The target is a NUDIX hydrolase from the Terrabacteria group: MTVRCIMVFLYKWQNGEPRYLLLKRNPKLGGYWQPVTGFIDEPETNRHAALRELTEETGIEEYERVTDPNHYFFFDMNGTSCSVSVLAVEVTDPPEIEISFEHTECKWLSYEEARQTLYWENNVETLDKLHQQLLAQGKH

The starting binder is a nanobody, numbered sequentially along its chain: QVQLVESGGGLVQPGGRLRLSCAASGFTFIAYIMQWYRQSPGTERELVAAIDTFGIGTDYGDSVKGRFTISRDNAKTTVYLEMNSLKPEDTATYYCSALRPHTQYWGRGTQVTVSS

Structure prediction before any mutation:
């Protein structure tokens, strides 16, 4: 049985470039850097799950727009198959990030910094696709 | 409705072993970190063991490390605690807990008594 997961790239525009929020998982939970992620609670939609996870993991309740980069992937971990749907959320002048117990740090990073910081290859691939999409569209 | 039902507790001699089980229902089990806590009369509830969502990351209290093993079966929505080399100090009520940001569920507990 495939478990449904959500991945949310939270970004903001700074000096004409997107900057991405990454969170460092608690060392007891792997200690790696990631975007906002979580599981979809049936019968939730992808969008509802993405916004719920965003609020749970960062405290963000207000956003400028939600973008679907039209990207998804699958992975298996410890005998569990997961499908991951991806959404991107833009914020303007966000408040201080309020991380949950699942993480110990957060950083707003440029594309290059985020790319070098992400641990999983599928996360890097997703960021690359999103970043190209955002550059093609431009700020607003 | 959310349920966490512990079982496997009982009376055992020092040096013995027990296996606790916690059957979960009513929530998306894989989305939760699963934990075992224990409490003796007159003390605060303390973390015994925790296991992450995919069952890879684990954590243990110092007093049980090397003697207790936490595991989970996501298909059966069940978490386990294997307890070896039991000591009188391990006597407590053991509670199953499911943890997610802003949400925590508790079972009603199962008694473990280690006595000669």
């Amino acid at each position: 049985m495939t478990v449904r997961c959500i991945m949310v790239f939270l970004y903001k525009w700074q000096n004409g470039e997107p900057r991405y929020l990454l969170l460092k998982r608690n060392p007891k939970l792997g200690g790696y850097w990631q975007p906002v992620t979580g599981f979809i609670d049936e019968p939730e939609t992808n969008r509802h799950a993405a916004l719920r996870e965003l609020t749970e993991e960062t405290g963000i309740e207000e956003y400028e727009r939600v973008t679907d980069p039209n990207h998804y992937f699958f992975f298996d971990m410890n005998g569990t198959s997961c499908s991951v749907s991806v959404l991107a959320v833009e914020v303007t002048d966000p408040p201080e990030i309020e991380i949950s117990f699942e993480h110990t740090e957060c950083k707003w990073l440029s594309y290059e910094e985020a790319r070098q910081t992400l641990y999983w290859e599928n996360n890097v691939e997703t960021l690359d696709k999103l970043h190209q999409q955002l550059l093609a569209q431009g700020k607003h | 409705q959310v349920q966490l039902v512990e079982s496997g507790g009982g009376l055992v001699q020092p040096g013995g072993r027990l296996r606790l089980s916690c059957a979960a229902s009513g929530f998306t089990f894989i989305a939760y970190i699963m934990q075992w806590y224990r409490q003796s009369p007159g003390t605060e509830r303390e973390l015994v063991a925790a296991i992450d969502t995919f069952g890879i990351g684990t954590d243990y209290g110092d007093s049980v490390k090397g003697r207790f093993t936490i595991s989970r079966d996501n298909a059966k929505t069940t978490v386990y605690l294997e307890m070896n080399s039991l000591k009188p100090e391990d006597t407590a009520t053991y509670y199953c807990s499911a943890l997610r940001p802003h949400t925590q569920y508790w079972g009603r507990g199962t008694q473990v008594t280690v006595s000669s």

All structures and outcomes here are computed predictions, and none has been confirmed by experiment.

Binder Ile30 rests against target Val3, Phe39 and Thr80, while binder Arg100 forms salt bridges with target Asp41 and Glu53, close to the like-charged Arg52. What is the net effect on binding of I30F with R100K?

Prediction: A net loss. The variant cannot be placed reliably on the target, and this pair alone does not show which substitution is responsible. The starting design remains the parent, the design on which variants are built until one improves on it.

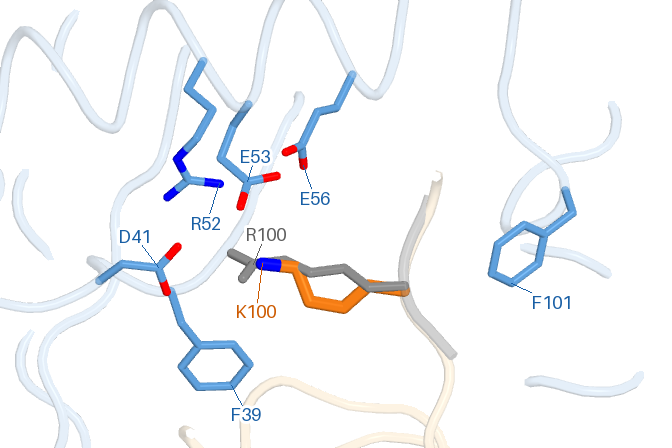
R100K near target Asp41, Arg52 and Glu53, with the old side chain gray, the new one orange and target residues blue. Dashes in these pictures mark polar contacts in a single prediction; the text goes by what most predictions agree on, which may be fewer bonds.

Binder Phe54 sits among target Phe39, Phe75, Met77, Thr80 and Cys82, with a backbone hydrogen bond to Asn78. How does F54T affect affinity?

Prediction: Affinity decreases sharply, and no dependable binding geometry emerges. Threonine is probably too small and polar to replace an aromatic ring in this largely hydrophobic pocket.

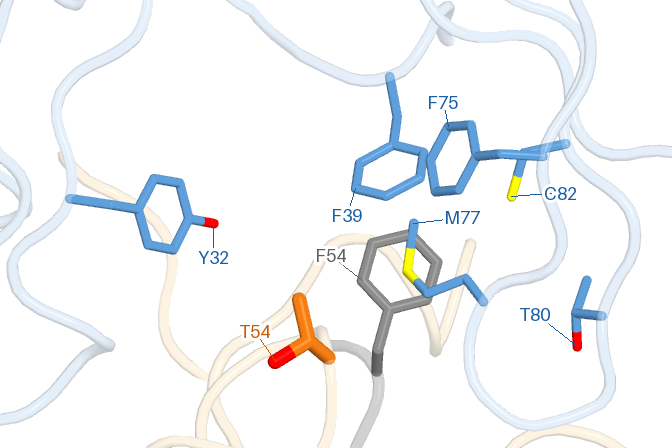
F54T among target Phe39, Phe75, Met77 and Cys82.

R100W puts an indole ring where the binder's arginine pairs with target Asp41 and Glu53. Does this variant bind more tightly than the parent?

Prediction: No; binding is much weaker, and the new contacts are uncertain. A bulky, neutral ring likely makes a poor partner for these acidic residues.

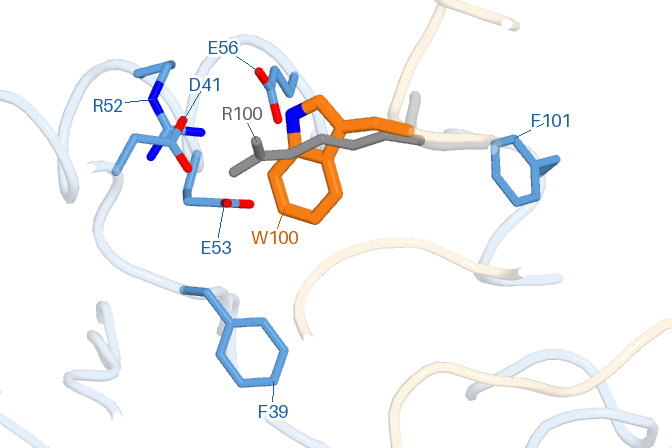
R100W, overlaid on the parent's pose, beside target Asp41, Glu53 and Glu56.

What affinity change is expected for R100S, which offers the same target carboxylates a small hydroxyl group?

Prediction: A large decrease, with no clear docking arrangement. Since both a small and a large neutral residue fare badly, the missing positive charge is a likelier cause than crowding.

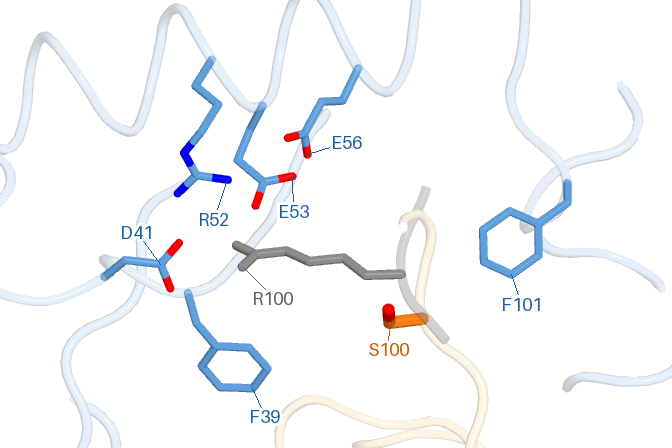
R100S beside target Asp41, Glu53 and Glu56.

Binder Asp59 lies against target Lys28 and forms a salt bridge with it, and binder His102 touches target Glu56. What is the net effect of D59N with H102S?

Prediction: A large net loss in binding, leaving the complex poorly defined. Asparagine cannot preserve the ion pair and serine has less reach than histidine, so either substitution could contribute.

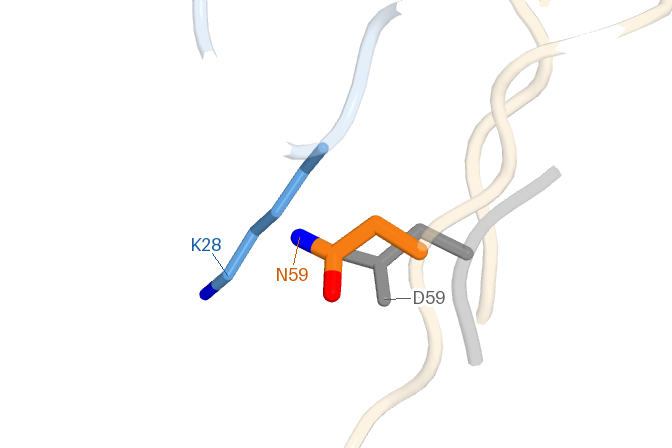
D59N next to target Lys28.

Binder Thr28 hydrogen-bonds to target Asp41, and binder Ile56 leans on target Met77 and Asn78. What do T28R and I56G together do to affinity?

Prediction: Affinity decreases. The model is too uncertain to show whether the new arginine reaches Asp41. Losing threonine's hydrogen bond or isoleucine's packing could account for the result.

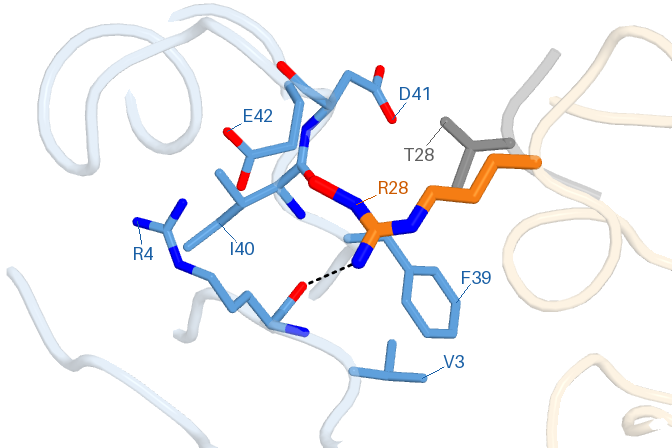
T28R near target Ile40, Asp41 and Glu42.

Binder Thr53 contacts target Phe39, while binder Pro101 lies along target Ser100, Phe101 and Glu102. Does the variant with T53V and P101Y hold the target more tightly than the parent?

Prediction: No; binding is far weaker, with no trustworthy placement. One substitution removes a hydroxyl and the other trades a loop-stiffening residue for a large aromatic one, but their effects cannot be separated.

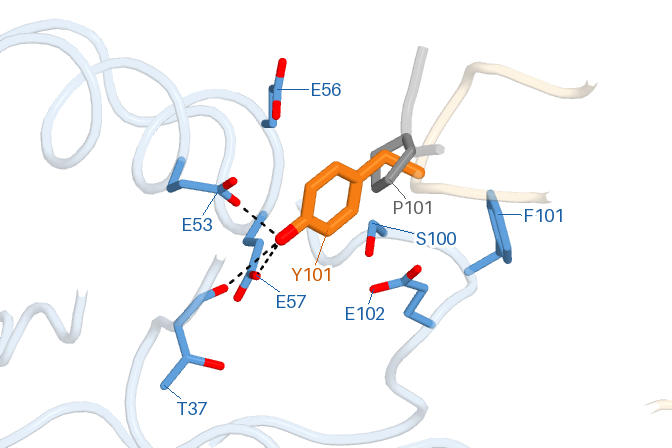
P101Y near target Glu56, Ser100, Phe101 and Glu102.

Binder Ala31 also touches target Phe39. What affinity change is expected when A31P is combined with P101R, again replacing the proline beside target residues 100 to 102?

Prediction: None to speak of. Binder Pro31 keeps the Phe39 contact, and binder Arg101 forms salt bridges with target Glu53 and Glu56, though near the positive Arg52. Binder Ile30 picks up target Met1, while binder Arg100 loses its bridge to Glu53. Gains and losses may cancel, and neither substitution is kept.

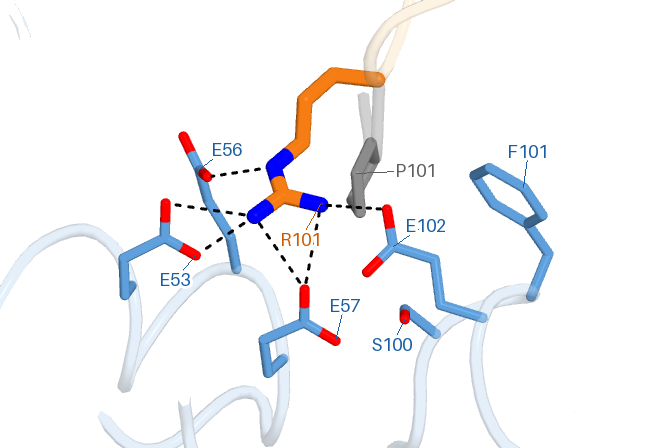
P101R near target Glu53, Glu56 and Phe101.

Binder Leu99, in CDR3, packs against target Phe101. What is the net effect on binding when the parent acquires L99W?

Prediction: A large net loss, and the binder's position becomes uncertain. Both side chains are hydrophobic, which suggests that tryptophan's size or shape does not suit this spot.

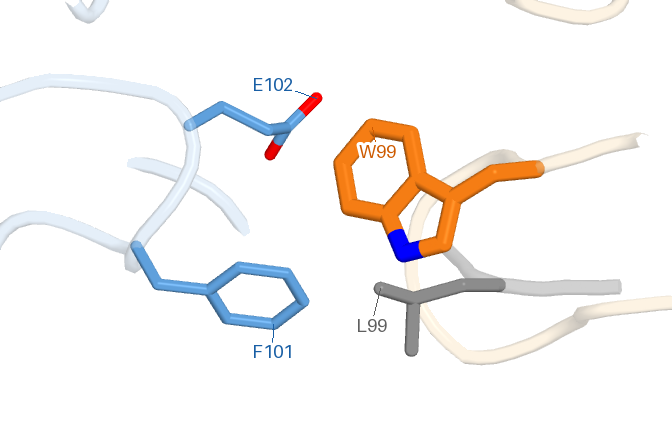
L99W beside target Phe101 and Glu102.

Binder Ile56 contacts target Met77 and Asn78, and binder Arg100 pairs with target Asp41 and Glu53. How does affinity respond to I56T with R100L?

Prediction: Affinity falls steeply, with no reliable picture of the contacts. This fits the other neutral replacements of Arg100, although the more polar residue at position 56 may add a cost of its own.

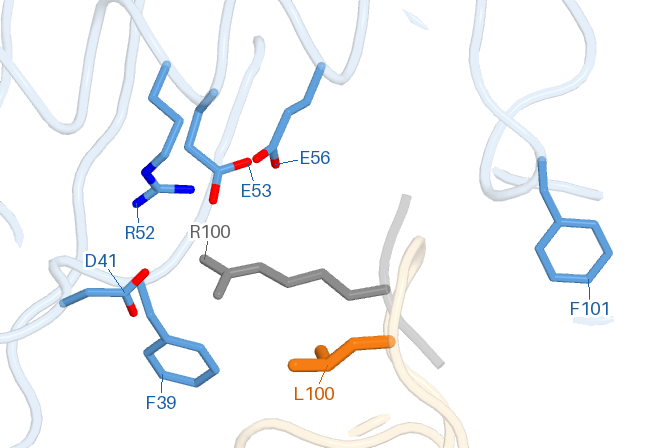
R100L near target Asp41, Arg52 and Glu53.

I30V trims one carbon from the binder side chain that meets target Val3, Phe39 and Thr80. Does the variant bind more tightly than the parent?

Prediction: No, binding is essentially unchanged, and the parent stays. Valine keeps Val3 and Phe39 but gives up Thr80, while a salt bridge appears between binder Asp52 and target Arg25. A slightly smaller branched hydrophobe seems sufficient here.

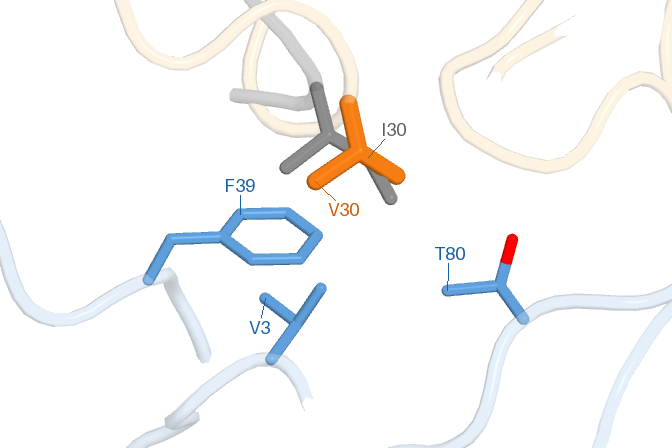
I30V against target Val3, Phe39 and Thr80.

What is the expected affinity change for I30S, at the same contact with target Val3, Phe39 and Thr80?

Prediction: A large decrease, without a well-defined complex. Serine is short and polar, so it probably fails to cover the nonpolar surface that isoleucine and valine both reach.

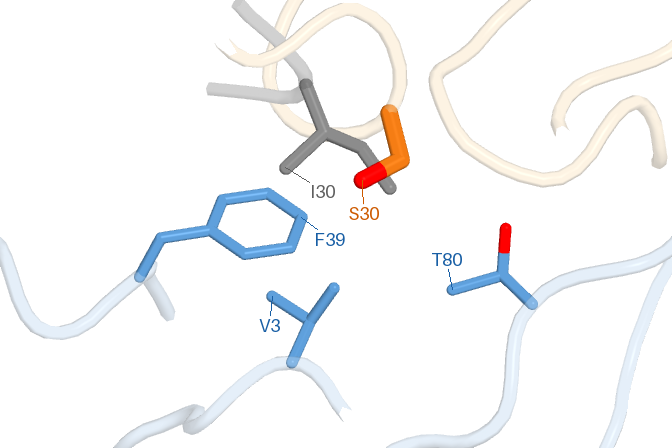
I30S with target Val3, Phe39 and Thr80.

The parent's Arg100 still bridges to target Asp41 and Glu53. What is the net effect on binding of R100K alone?

Prediction: No net effect, and arginine is retained. Lysine remains near target Arg52 but makes neither salt bridge, so positive charge in this acidic region may matter more than any particular pairing. The result also points to I30F as the likely source of the first variant's loss.

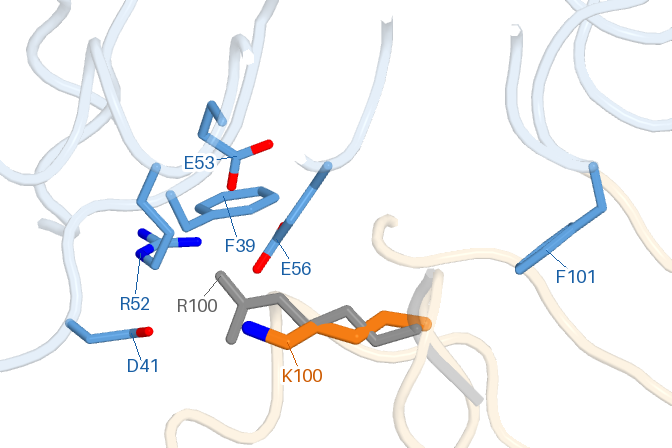
R100K near target Asp41, Arg52 and Glu53.

I30T places a branched, hydroxyl-bearing side chain where the binder's isoleucine meets target Val3, Phe39 and Thr80. What is its effect on affinity?

Prediction: Affinity decreases, though less than with serine, and the contacts cannot be assigned. Threonine has nearly the shape of the tolerated valine, so polarity is the probable penalty.

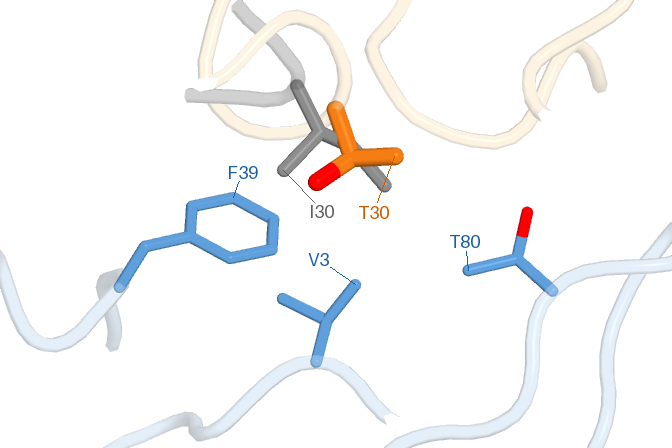
I30T beside target Val3, Phe39 and Thr80.

Binder Thr53, in CDR2, rests on target Phe39. Does the T53H variant bind the target more tightly than the parent?

Prediction: Yes, it binds more tightly and becomes the new parent. Histidine keeps the Phe39 contact and adds a hydrogen bond to target Glu102, while binder Arg100 gains a salt bridge to target Glu56. A ring that is both aromatic and polar plausibly suits a site between a phenyl group and a carboxylate.

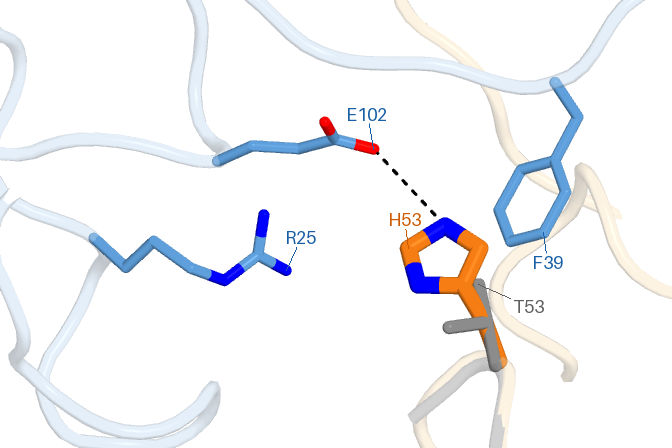
T53H among target Arg25, Phe39 and Glu102.

In this parent, binder Arg100 pairs with target Asp41, Glu53 and Glu56. What affinity change is expected for R100Y?

Prediction: A large decrease, with no convincing bound arrangement. Tyrosine can donate a hydrogen bond, but that apparently cannot replace a positive charge facing three carboxylates.

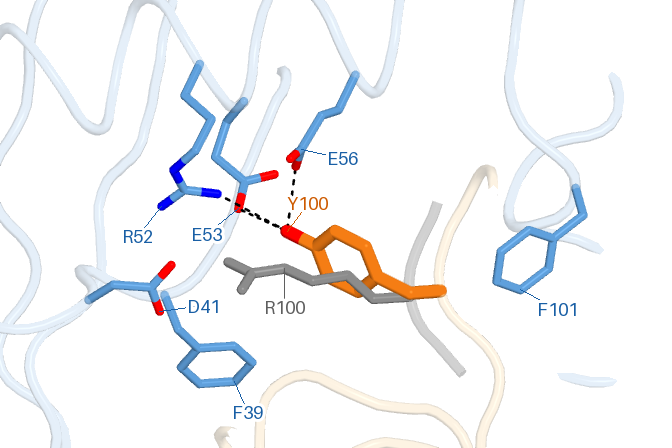
R100Y near target Asp41, Glu53 and Glu56.

Binder Ala31 contacts target Phe39, and binder His102 contacts target Glu56. What is the net effect on binding of A31G with H102R?

Prediction: A net gain, and both substitutions join T53H in the parent. Binder Gly31 only grazes Phe39, while binder Arg102 lies against target Thr55 and forms a salt bridge with Glu61. Binder Thr28, Arg100 and Pro101 gain packing against target Asp41, Arg52 and Glu56, respectively, although Arg100 loses its bridge to Glu53. Extra positive charge near an acidic surface is a plausible explanation, but glycine may also let CDR1 settle differently, so neither substitution can take sole credit.

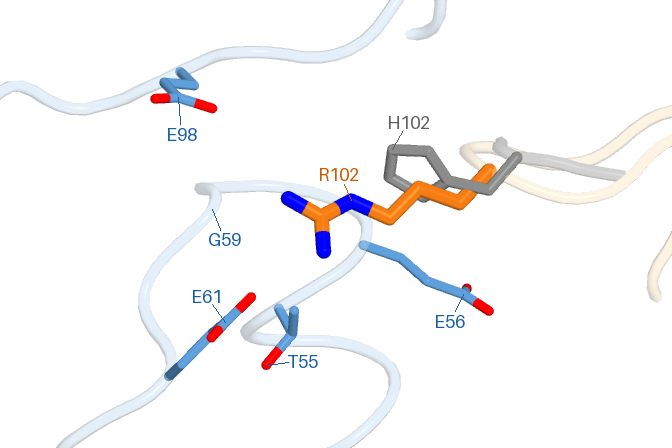
H102R near target Thr55, Glu56 and Glu61.

Binder Gly57 makes only glancing contact with target Lys28. How does G57Y affect affinity for the target?

Prediction: Affinity increases, and the substitution is kept. Tyrosine lies across target Lys28, Leu29 and Gly30, while binder Arg100 no longer packs against target Arg52. The ring probably helps by covering a stretch of loop that glycine, with no side chain, leaves mostly unused.

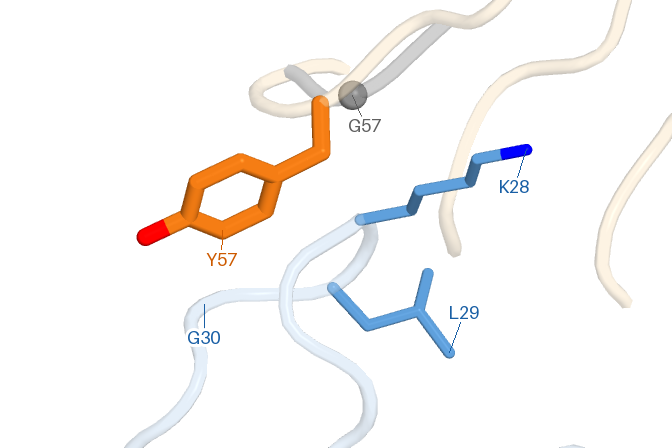
G57Y against target Lys28, Leu29 and Gly30.

The best design overall carries A31G, T53H, G57Y and H102R. Its interface is modelled with confidence, and it is predicted to bind far better than the starting nanobody.

Its sequence is: QVQLVESGGGLVQPGGRLRLSCAASGFTFIGYIMQWYRQSPGTERELVAAIDHFGIYTDYGDSVKGRFTISRDNAKTTVYLEMNSLKPEDTATYYCSALRPRTQYWGRGTQVTVSS

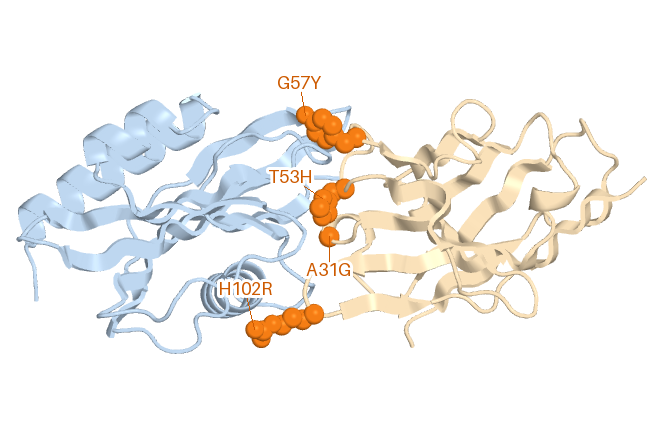
The whole final complex, with the target pale blue, the binder pale orange and the side chains that differ from the start as orange spheres.

Against this target, the predictions favor a binder that combines close hydrophobic packing with positive charge in CDR3. Binder Phe54 fills the pocket around target Phe39, Phe75 and Met77, and binder position 30 does best with isoleucine or valine against target Val3 and Phe39. Binder Leu99 and Ile33 cover target Phe101, although Ile33 is untested. Two CDR2 rings each bring a predicted gain: His53 on target Phe39, and Tyr57 on the target loop from Lys28 to Gly30.

Facing target Asp41 and Glu56, binder position 100 is best kept as arginine or lysine. Binder Arg102 is favored together with Gly31. The Arg102 salt bridge and the His53 hydrogen bond are both absent from the final model, so those bonds are less certain than the packing these residues provide.

The predictions argue against a neutral residue at binder position 100, a polar residue or probably an aromatic one at 30, threonine at 54 and tryptophan at 99. They also lean toward keeping binder Thr28, Ile56 and Asp59, though the evidence for these comes only from paired substitutions.